Target, acylphosphatase from Chloroflexota: MKQVRVKVLLEGRVQGVSMRYYTQRQASEVGVGGFVRNLSDGRVEAVFEGPQDKVDAMLEWCKTGAPSARIDSIALRYEEPEGRFTGFNVRY

Starting nanobody (VHH), numbered sequentially along the chain like the target: QVQLQESGGGLVQAGGSLRLSCAASGRTYSIAAMGWFRQAPGKEREFVAAIILLLGTTKYVDSVKGRFTISRDNSKNTVYLEMNSLKPEDTAVYYCGARPTSEGPMTGASDYDYWGQGTQVTVSS

Predicted complex (target, then binder):
Amino acid sequence: MKQVRVKVLLEGRVQGVSMRYYTQRQASEVGVGGFVRNLSDGRVEAVFEGPQDKVDAMLEWCKTGAPSARIDSIALRYEEPEGRFTGFNVRY
Amino acid sequence: QVQLQESGGGLVQAGGSLRLSCAASGRTYSIAAMGWFRQAPGKEREFVAAIILLLGTTKYVDSVKGRFTISRDNSKNTVYLEMNSLKPEDTAVYYCGARPTSEGPMTGASDYDYWGQGTQVTVSS
Repeated sequence: MKQVRVKVLLEGRVQGVSMRYYTQRQASEVGVGGFVRNLSDGRVEAVFEGPQDKVDAMLEWCKTGAPSARIDSIALRYEEPEGRFTGFNVRY
Repeated sequence: QVQLQESGGGLVQAGGSLRLSCAASGRTYSIAAMGWFRQAPGKEREFVAAIILLLGTTKYVDSVKGRFTISRDNSKNTVYLEMNSLKPEDTAVYYCGARPTSEGPMTGASDYDYWGQGTQVTVSS
């Protein structure tokens, strides 16, 4: 399976709902590298890097997100994989 | 690289229907959105419809709303354009385009990175 990297921007009720915790937990269970962080404008940014089928699973999960989240918009951009992640981390 | 191949064009009488297909191959895992454009002789390539593959969100030029439907089958890396109630002014070469982002404008030809070779649609009166 090809390695892919995608940057995702989530809008809606996505901060203050444990979105970063649940994204890290889901990414670790699925087995993708990358990070998630809150942006100062209220969005959540995530980068997922890994096998295509696993990244696709993360993108599907993002439609729902954390249990208390409301996902109003998902924007994404595929990028060249860098191969530098050793796990999935929350960034502050 | 992404390769795109259109099919399904042909000659049809006004009022008829055609279904175009665009099959993507190569680095298809990096495609976020796909679109259909058309070009009549002596005119510029014009936006027809676009779809965001993850969400299925669609956009159409006003002249085709209610007559054309864009759809996708992600398992086949294929998008479709179902064209109903065809008119002579729909006559054109139809091109499929692909892009790696769902952000920004999607109605300009310059917004797409990859193109197929096109399929001719001819609507006779």

Every structure and binding outcome described here came from computation, with no experimental measurement.

## Mutant 1: Y29P and P100K

Combining Y29P in CDR1 with P100K in CDR3 left predicted binding essentially unchanged from the starting design, which remained the baseline. The binder's Tyr29 had rested against target Lys2, Val4 and Gln52. Proline kept the latter two, lost Lys2 and formed a backbone hydrogen bond to target Tyr78. Lys100 preserved the proline's main-chain bond with Tyr78. The separate effects of the changes could not be resolved.

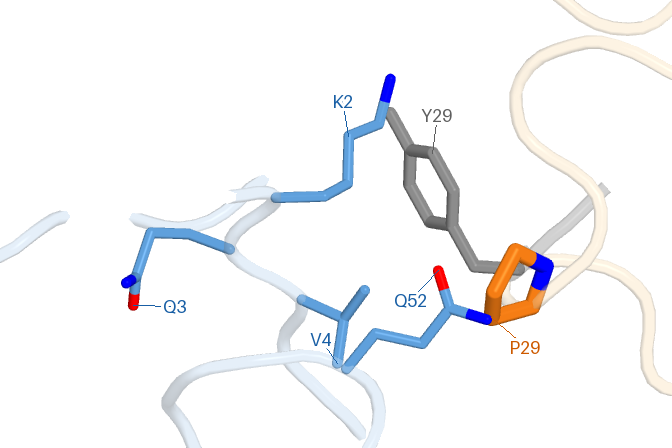
Y29P near target Lys2, Gln3, Val4 and Gln52, with the old side chain in gray, the new one in orange and target residues in blue. In every panel, a dashed line is a polar contact in that particular model; the description keeps to bonds found in a majority of the models.

## Mutant 2: T101S

T101S in CDR3 made no appreciable difference to predicted binding and was not retained. The binder's Thr101 had hydrogen-bonded to the backbone of target Leu76 and lain against Arg77, both in a strand. Serine kept the Arg77 contact but lost the bond despite also carrying a hydroxyl, suggesting that this bond was dispensable.

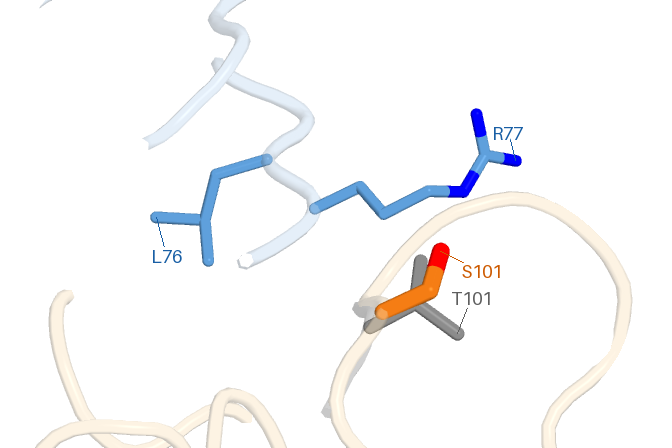
T101S beside target Leu76 and Arg77.

## Mutant 3: L54Y

With L54Y in CDR2, predicted binding was reduced, and the baseline was kept. The binder's Leu54 had touched target Leu59 and Lys63 in a helix and Leu76 in the strand, while its backbone hydrogen-bonded to Lys63. Tyrosine stayed against the helix and formed hydrogen bonds with target Asp56 and Glu60, but lost the Leu76 contact and the bond to Lys63. Binder Ser30 and Ala32 also lost contact with target Tyr78 and Leu76, respectively. The larger ring probably disturbed nonpolar packing that the new polar bonds could not replace.

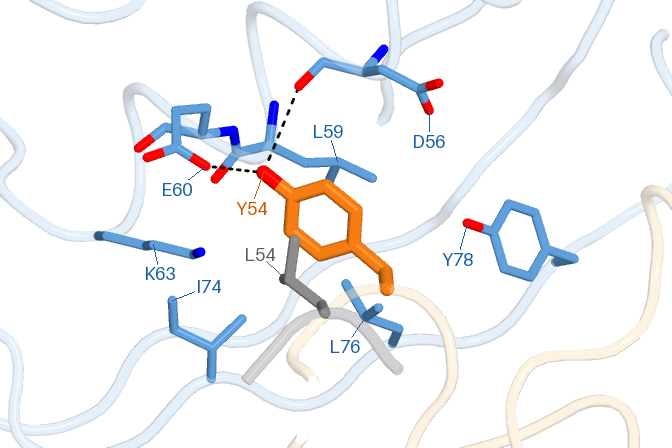
L54Y among target Asp56, Leu59, Glu60, Lys63, Ile74, Leu76 and Tyr78.

## Mutant 4: L55R

The CDR2 change L55R sharply reduced predicted binding and was discarded. The binder's Leu55 had sat against target Lys63 and Ile74, whereas the mutant could not be placed reliably on the target. Arginine may have suited the nonpolar Ile74 poorly while bringing a positive charge close to Lys63.

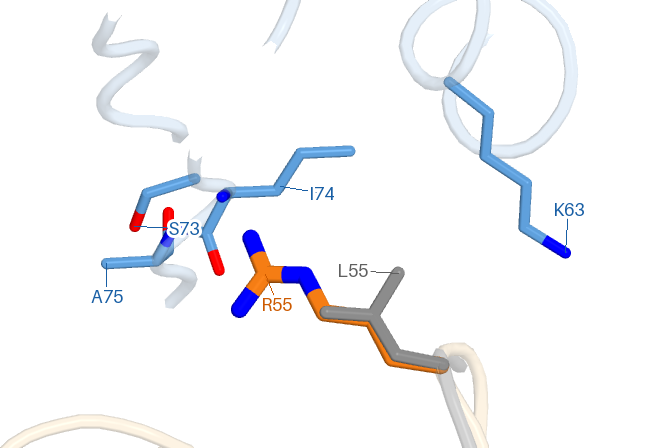
L55R laid onto the baseline pose, with target Lys63, Ser73, Ile74 and Ala75.

## Mutant 5: S102V

Predicted binding fell steeply with S102V in CDR3, so serine was kept. The binder's Ser102 had hydrogen-bonded to the backbone of target Leu76 through both its main chain and its hydroxyl. The valine mutant gave no dependable model of the complex. Valine cannot make the side-chain bond, which plausibly helped hold CDR3 against the strand.

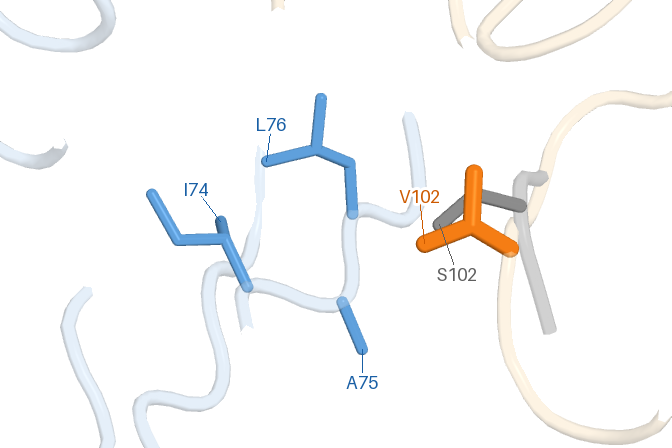
S102V beside target Ile74, Ala75 and Leu76.

## Mutant 6: S102R

S102R, at the same CDR3 position, greatly reduced predicted binding and was rejected. No well-defined binding mode emerged. Although arginine can donate hydrogen bonds, its long side chain was probably unable to reproduce the short reach from the serine hydroxyl to the backbone of target Leu76.

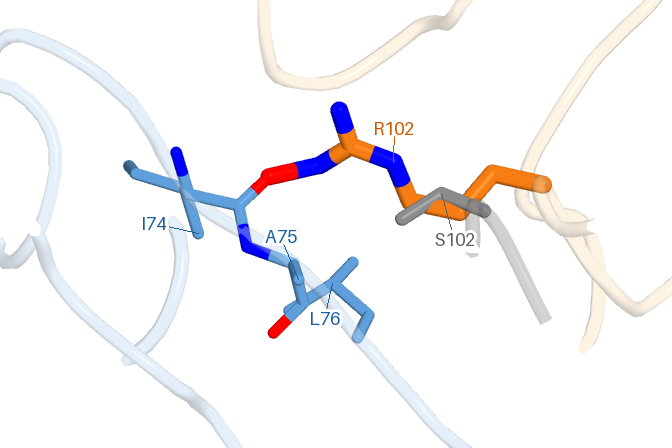
S102R beside target Ile74, Ala75 and Leu76.

## Mutant 7: Y29D

Introducing Y29D into CDR1 reduced predicted binding, and the change was dropped. Like tyrosine, the binder's Asp29 contacted target Lys2, Val4 and Gln52, and it added a salt bridge to Lys2. However, binder Ala32 lost its contact with target Leu76. The salt bridge may not have compensated for a charge beside nonpolar Val4 and a looser fit farther along CDR1.

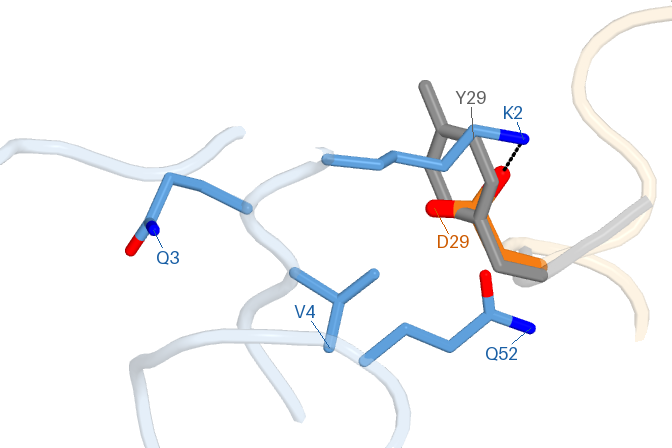
Y29D near target Lys2, Gln3, Val4 and Gln52.

## Mutant 8: A32L

A32L in CDR1 caused a large reduction in predicted binding and was not adopted. The binder's Ala32 had fitted against target Leu76 and Tyr78, but with leucine the arrangement of the complex became uncertain. Both side chains are nonpolar, so lack of room for the larger one was the likely cause.

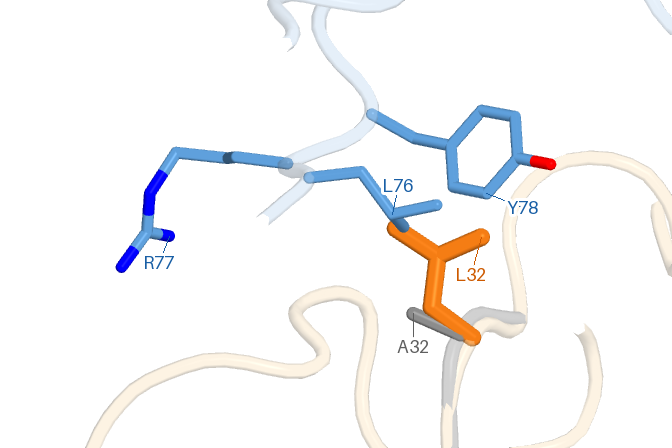
A32L laid onto the baseline pose, with target Leu76, Arg77 and Tyr78.

## Mutant 9: Y29F and S102R

When Y29F in CDR1 was paired with S102R in CDR3, predicted binding was greatly reduced and the baseline stood. Without a reliable model, neither the position 29 contacts with target Lys2, Val4 and Gln52 nor the position 102 bonds to target Leu76 could be assessed. S102R alone had produced a similar loss, so the effect of removing the tyrosine hydroxyl remained unknown.

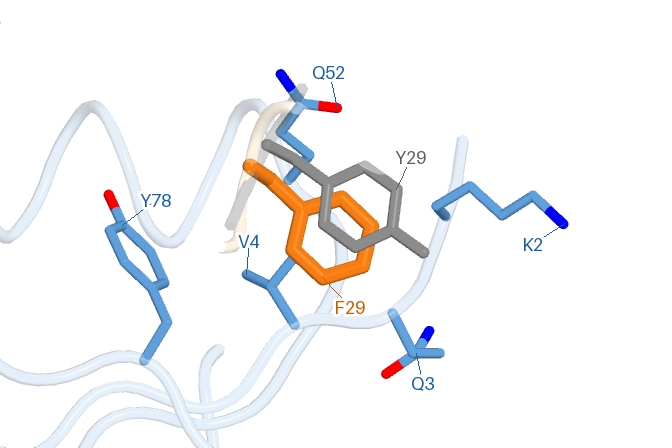
Y29F laid onto the baseline pose, with target Lys2, Gln3, Val4, Gln52 and Tyr78.

## Mutant 10: L54D

L54D in CDR2 reduced predicted binding severely, and leucine was retained. The mutant had no convincing placement on the target. Aspartate would have put a short, charged group where leucine had met target Leu59, Leu76 and Lys63, a cost that possible attraction to the lysine apparently did not offset. Together with L54Y, this pointed to a preference for a medium-sized aliphatic side chain.

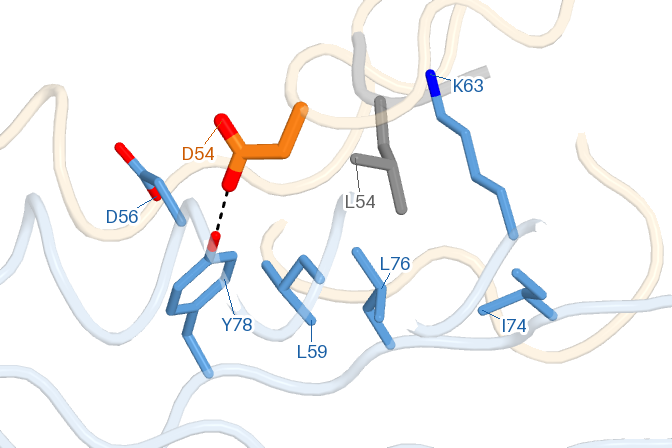
L54D among target Asp56, Leu59, Lys63, Ile74, Leu76 and Tyr78.

## Mutant 11: P100L

A large drop in predicted binding followed P100L in CDR3, which was set aside. The binder's Pro100 had made a main-chain hydrogen bond with target Tyr78, while the leucine mutant yielded no trustworthy complex. The contacts did not explain this loss. Lysine had preserved that bond in mutant 1, so proline itself did not appear essential.

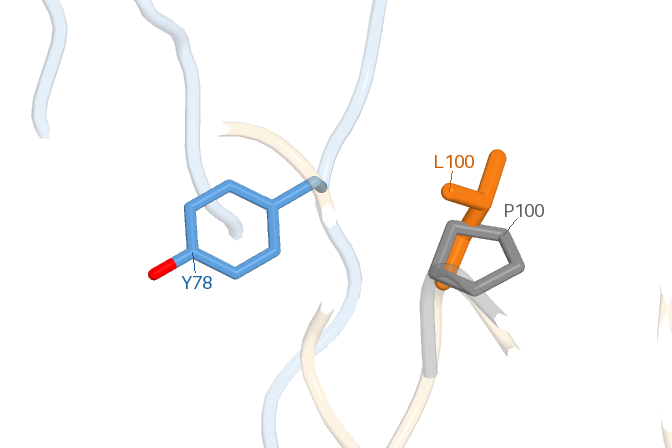
P100L beside target Tyr78.

## Mutant 12: R27A

With R27A in CDR1, predicted binding was about the same, and the baseline was not replaced. The binder's Arg27 had formed a salt bridge with Glu80 in a target loop, whereas alanine made no persistent contact. Elsewhere, binder Lys76 gained a salt bridge to target Glu60 but also approached the like-charged target Lys63. The original bridge either contributed little or was offset by this rearrangement.

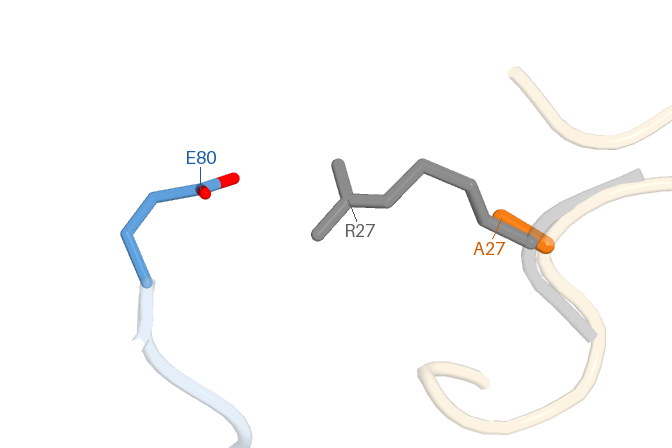
R27A near target Glu80.

## Mutant 13: Y29G

Y29G in CDR1 improved predicted binding, and this mutant became the baseline. In place of the tyrosine's packing against target Lys2, Val4 and Gln52, the binder's Gly29 only grazed Val4, Gln52 and Tyr78. Contacts alone did not account for the gain. Glycine permits backbone angles that tyrosine, proline and aspartate disfavor, and may have let CDR1 settle with less strain.

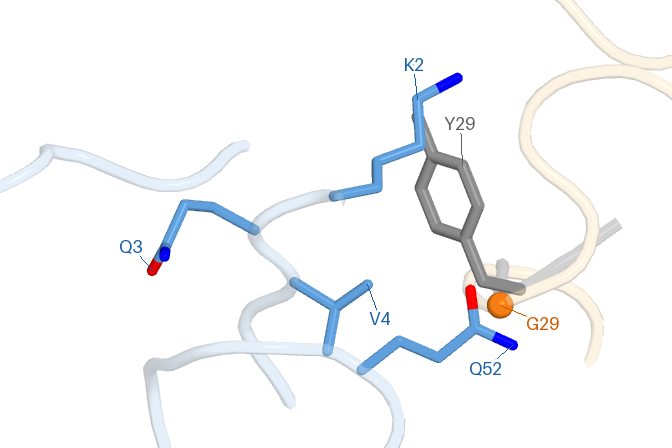
Y29G near target Lys2, Gln3, Val4 and Gln52.

## Mutant 14: P100R

Adding P100R in CDR3 to the Y29G baseline improved predicted binding, and the change was carried forward. The binder's Arg100 kept the main-chain hydrogen bond with target Tyr78 and gained no steady contact, leaving the cause unclear. Long-range attraction to target Glu80 was conceivable, although no salt bridge formed. A role for positive charge would fit the loss with leucine, but lysine had brought no net gain alongside Y29P.

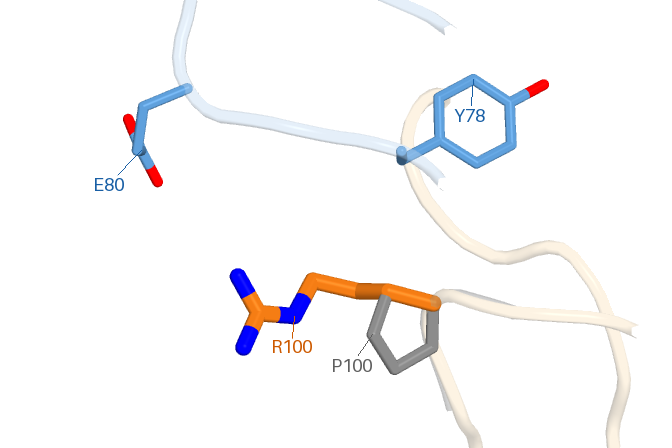
P100R near target Tyr78 and Glu80.

## Mutant 15: S30I and S102T

Together, S30I in CDR1 and S102T in CDR3 improved predicted binding, and both joined Y29G and P100R in the baseline. The binder's Ile30 lay against target Tyr78 as serine had, but offered more nonpolar surface. Thr102 retained the main-chain and hydroxyl bonds to target Leu76 and added packing against it. Binder Gly26 lost a backbone bond to target Lys2, and binder Glu103 lost contact with target Ala75.

Neither change was tested alone, so the gain could not be assigned to either. Threonine resembles valine in shape, however, and its acceptance supported the inference that the hydroxyl mattered at position 102.

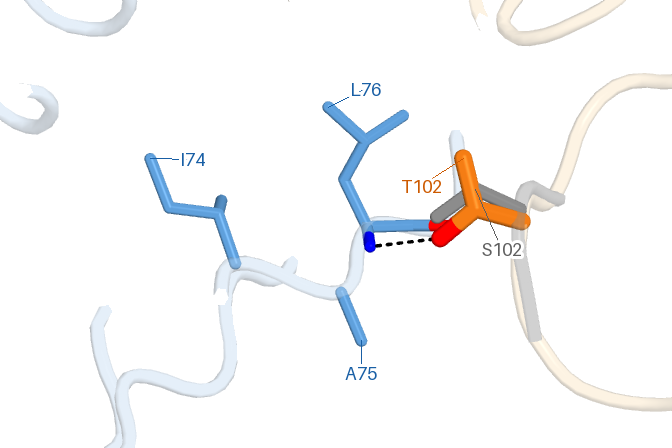
S102T beside target Ile74, Ala75 and Leu76.

## Mutant 16: I31V

I31V in CDR1 left predicted binding effectively unchanged and was not kept. Both isoleucine and valine made only marginal contact with target Tyr78, so shortening this side chain probably removed little from the interface. Binder Leu55 gained contact with target Lys63, without an evident benefit.

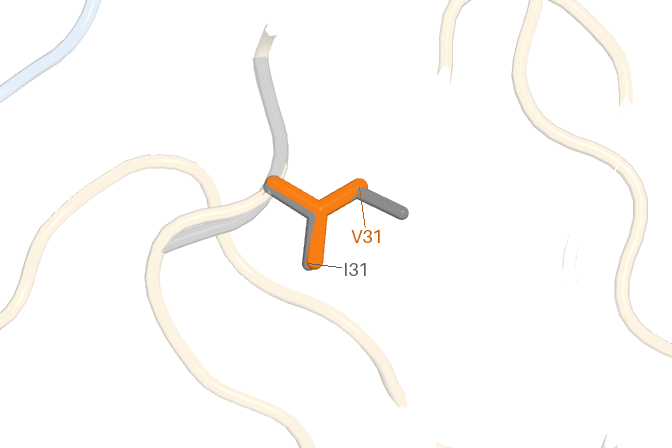
I31V, with no target residue close enough to be drawn.

## Final design and target preferences

The best design was mutant 15, carrying Y29G, S30I, P100R and S102T. Its predicted binding was greatly improved over the start, and its interface was modelled with confidence.

Final sequence: QVQLQESGGGLVQAGGSLRLSCAASGRTGIIAAMGWFRQAPGKEREFVAAIILLLGTTKYVDSVKGRFTISRDNSKNTVYLEMNSLKPEDTAVYYCGARRTTEGPMTGASDYDYWGQGTQVTVSS

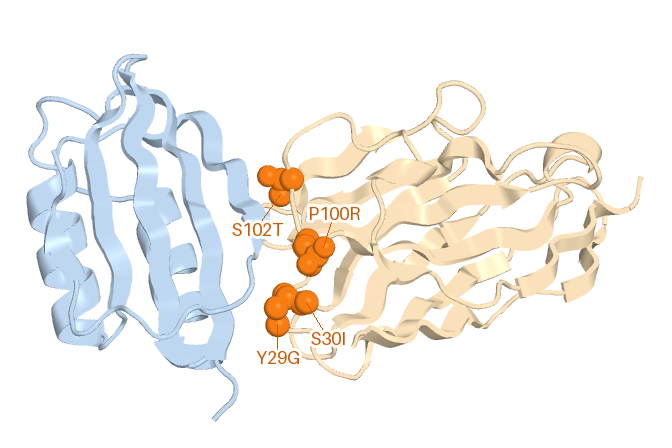
The whole final complex, with the target in pale blue, the binder in pale orange and side chains that differ from the start as orange spheres.

The predictions favored a binder whose CDR3 followed the target strand, making main-chain hydrogen bonds from position 100 to Tyr78 and from position 102 to Leu76. Position 102 appeared to need a small side chain with a hydroxyl, either serine or threonine. Arginine was preferred to proline at 100, for uncertain reasons, and 101 accepted threonine or serine. Binder Glu103 formed a salt bridge with target Arg77 in the final model, but was never varied.

Beside these bonds, the predictions favored closely fitted nonpolar side chains: Leu54 against target Leu59, Lys63, Ile74 and Leu76, Leu55 against Ile74, and a small Ala32 against Leu76 and Tyr78. Glycine did best at binder position 29, and Ile30 against target Tyr78 was favored in combination with Thr102. Trimming the side chains at 27 and 31 made little difference.

The changes to avoid, according to the predictions, were added bulk at 32, tyrosine or aspartate at 54, arginine at 55, aspartate at 29, leucine at 100, and side chains lacking the hydroxyl at 102. New salt bridges or hydrogen bonds did not improve predicted binding where they came with lost packing against target Leu76.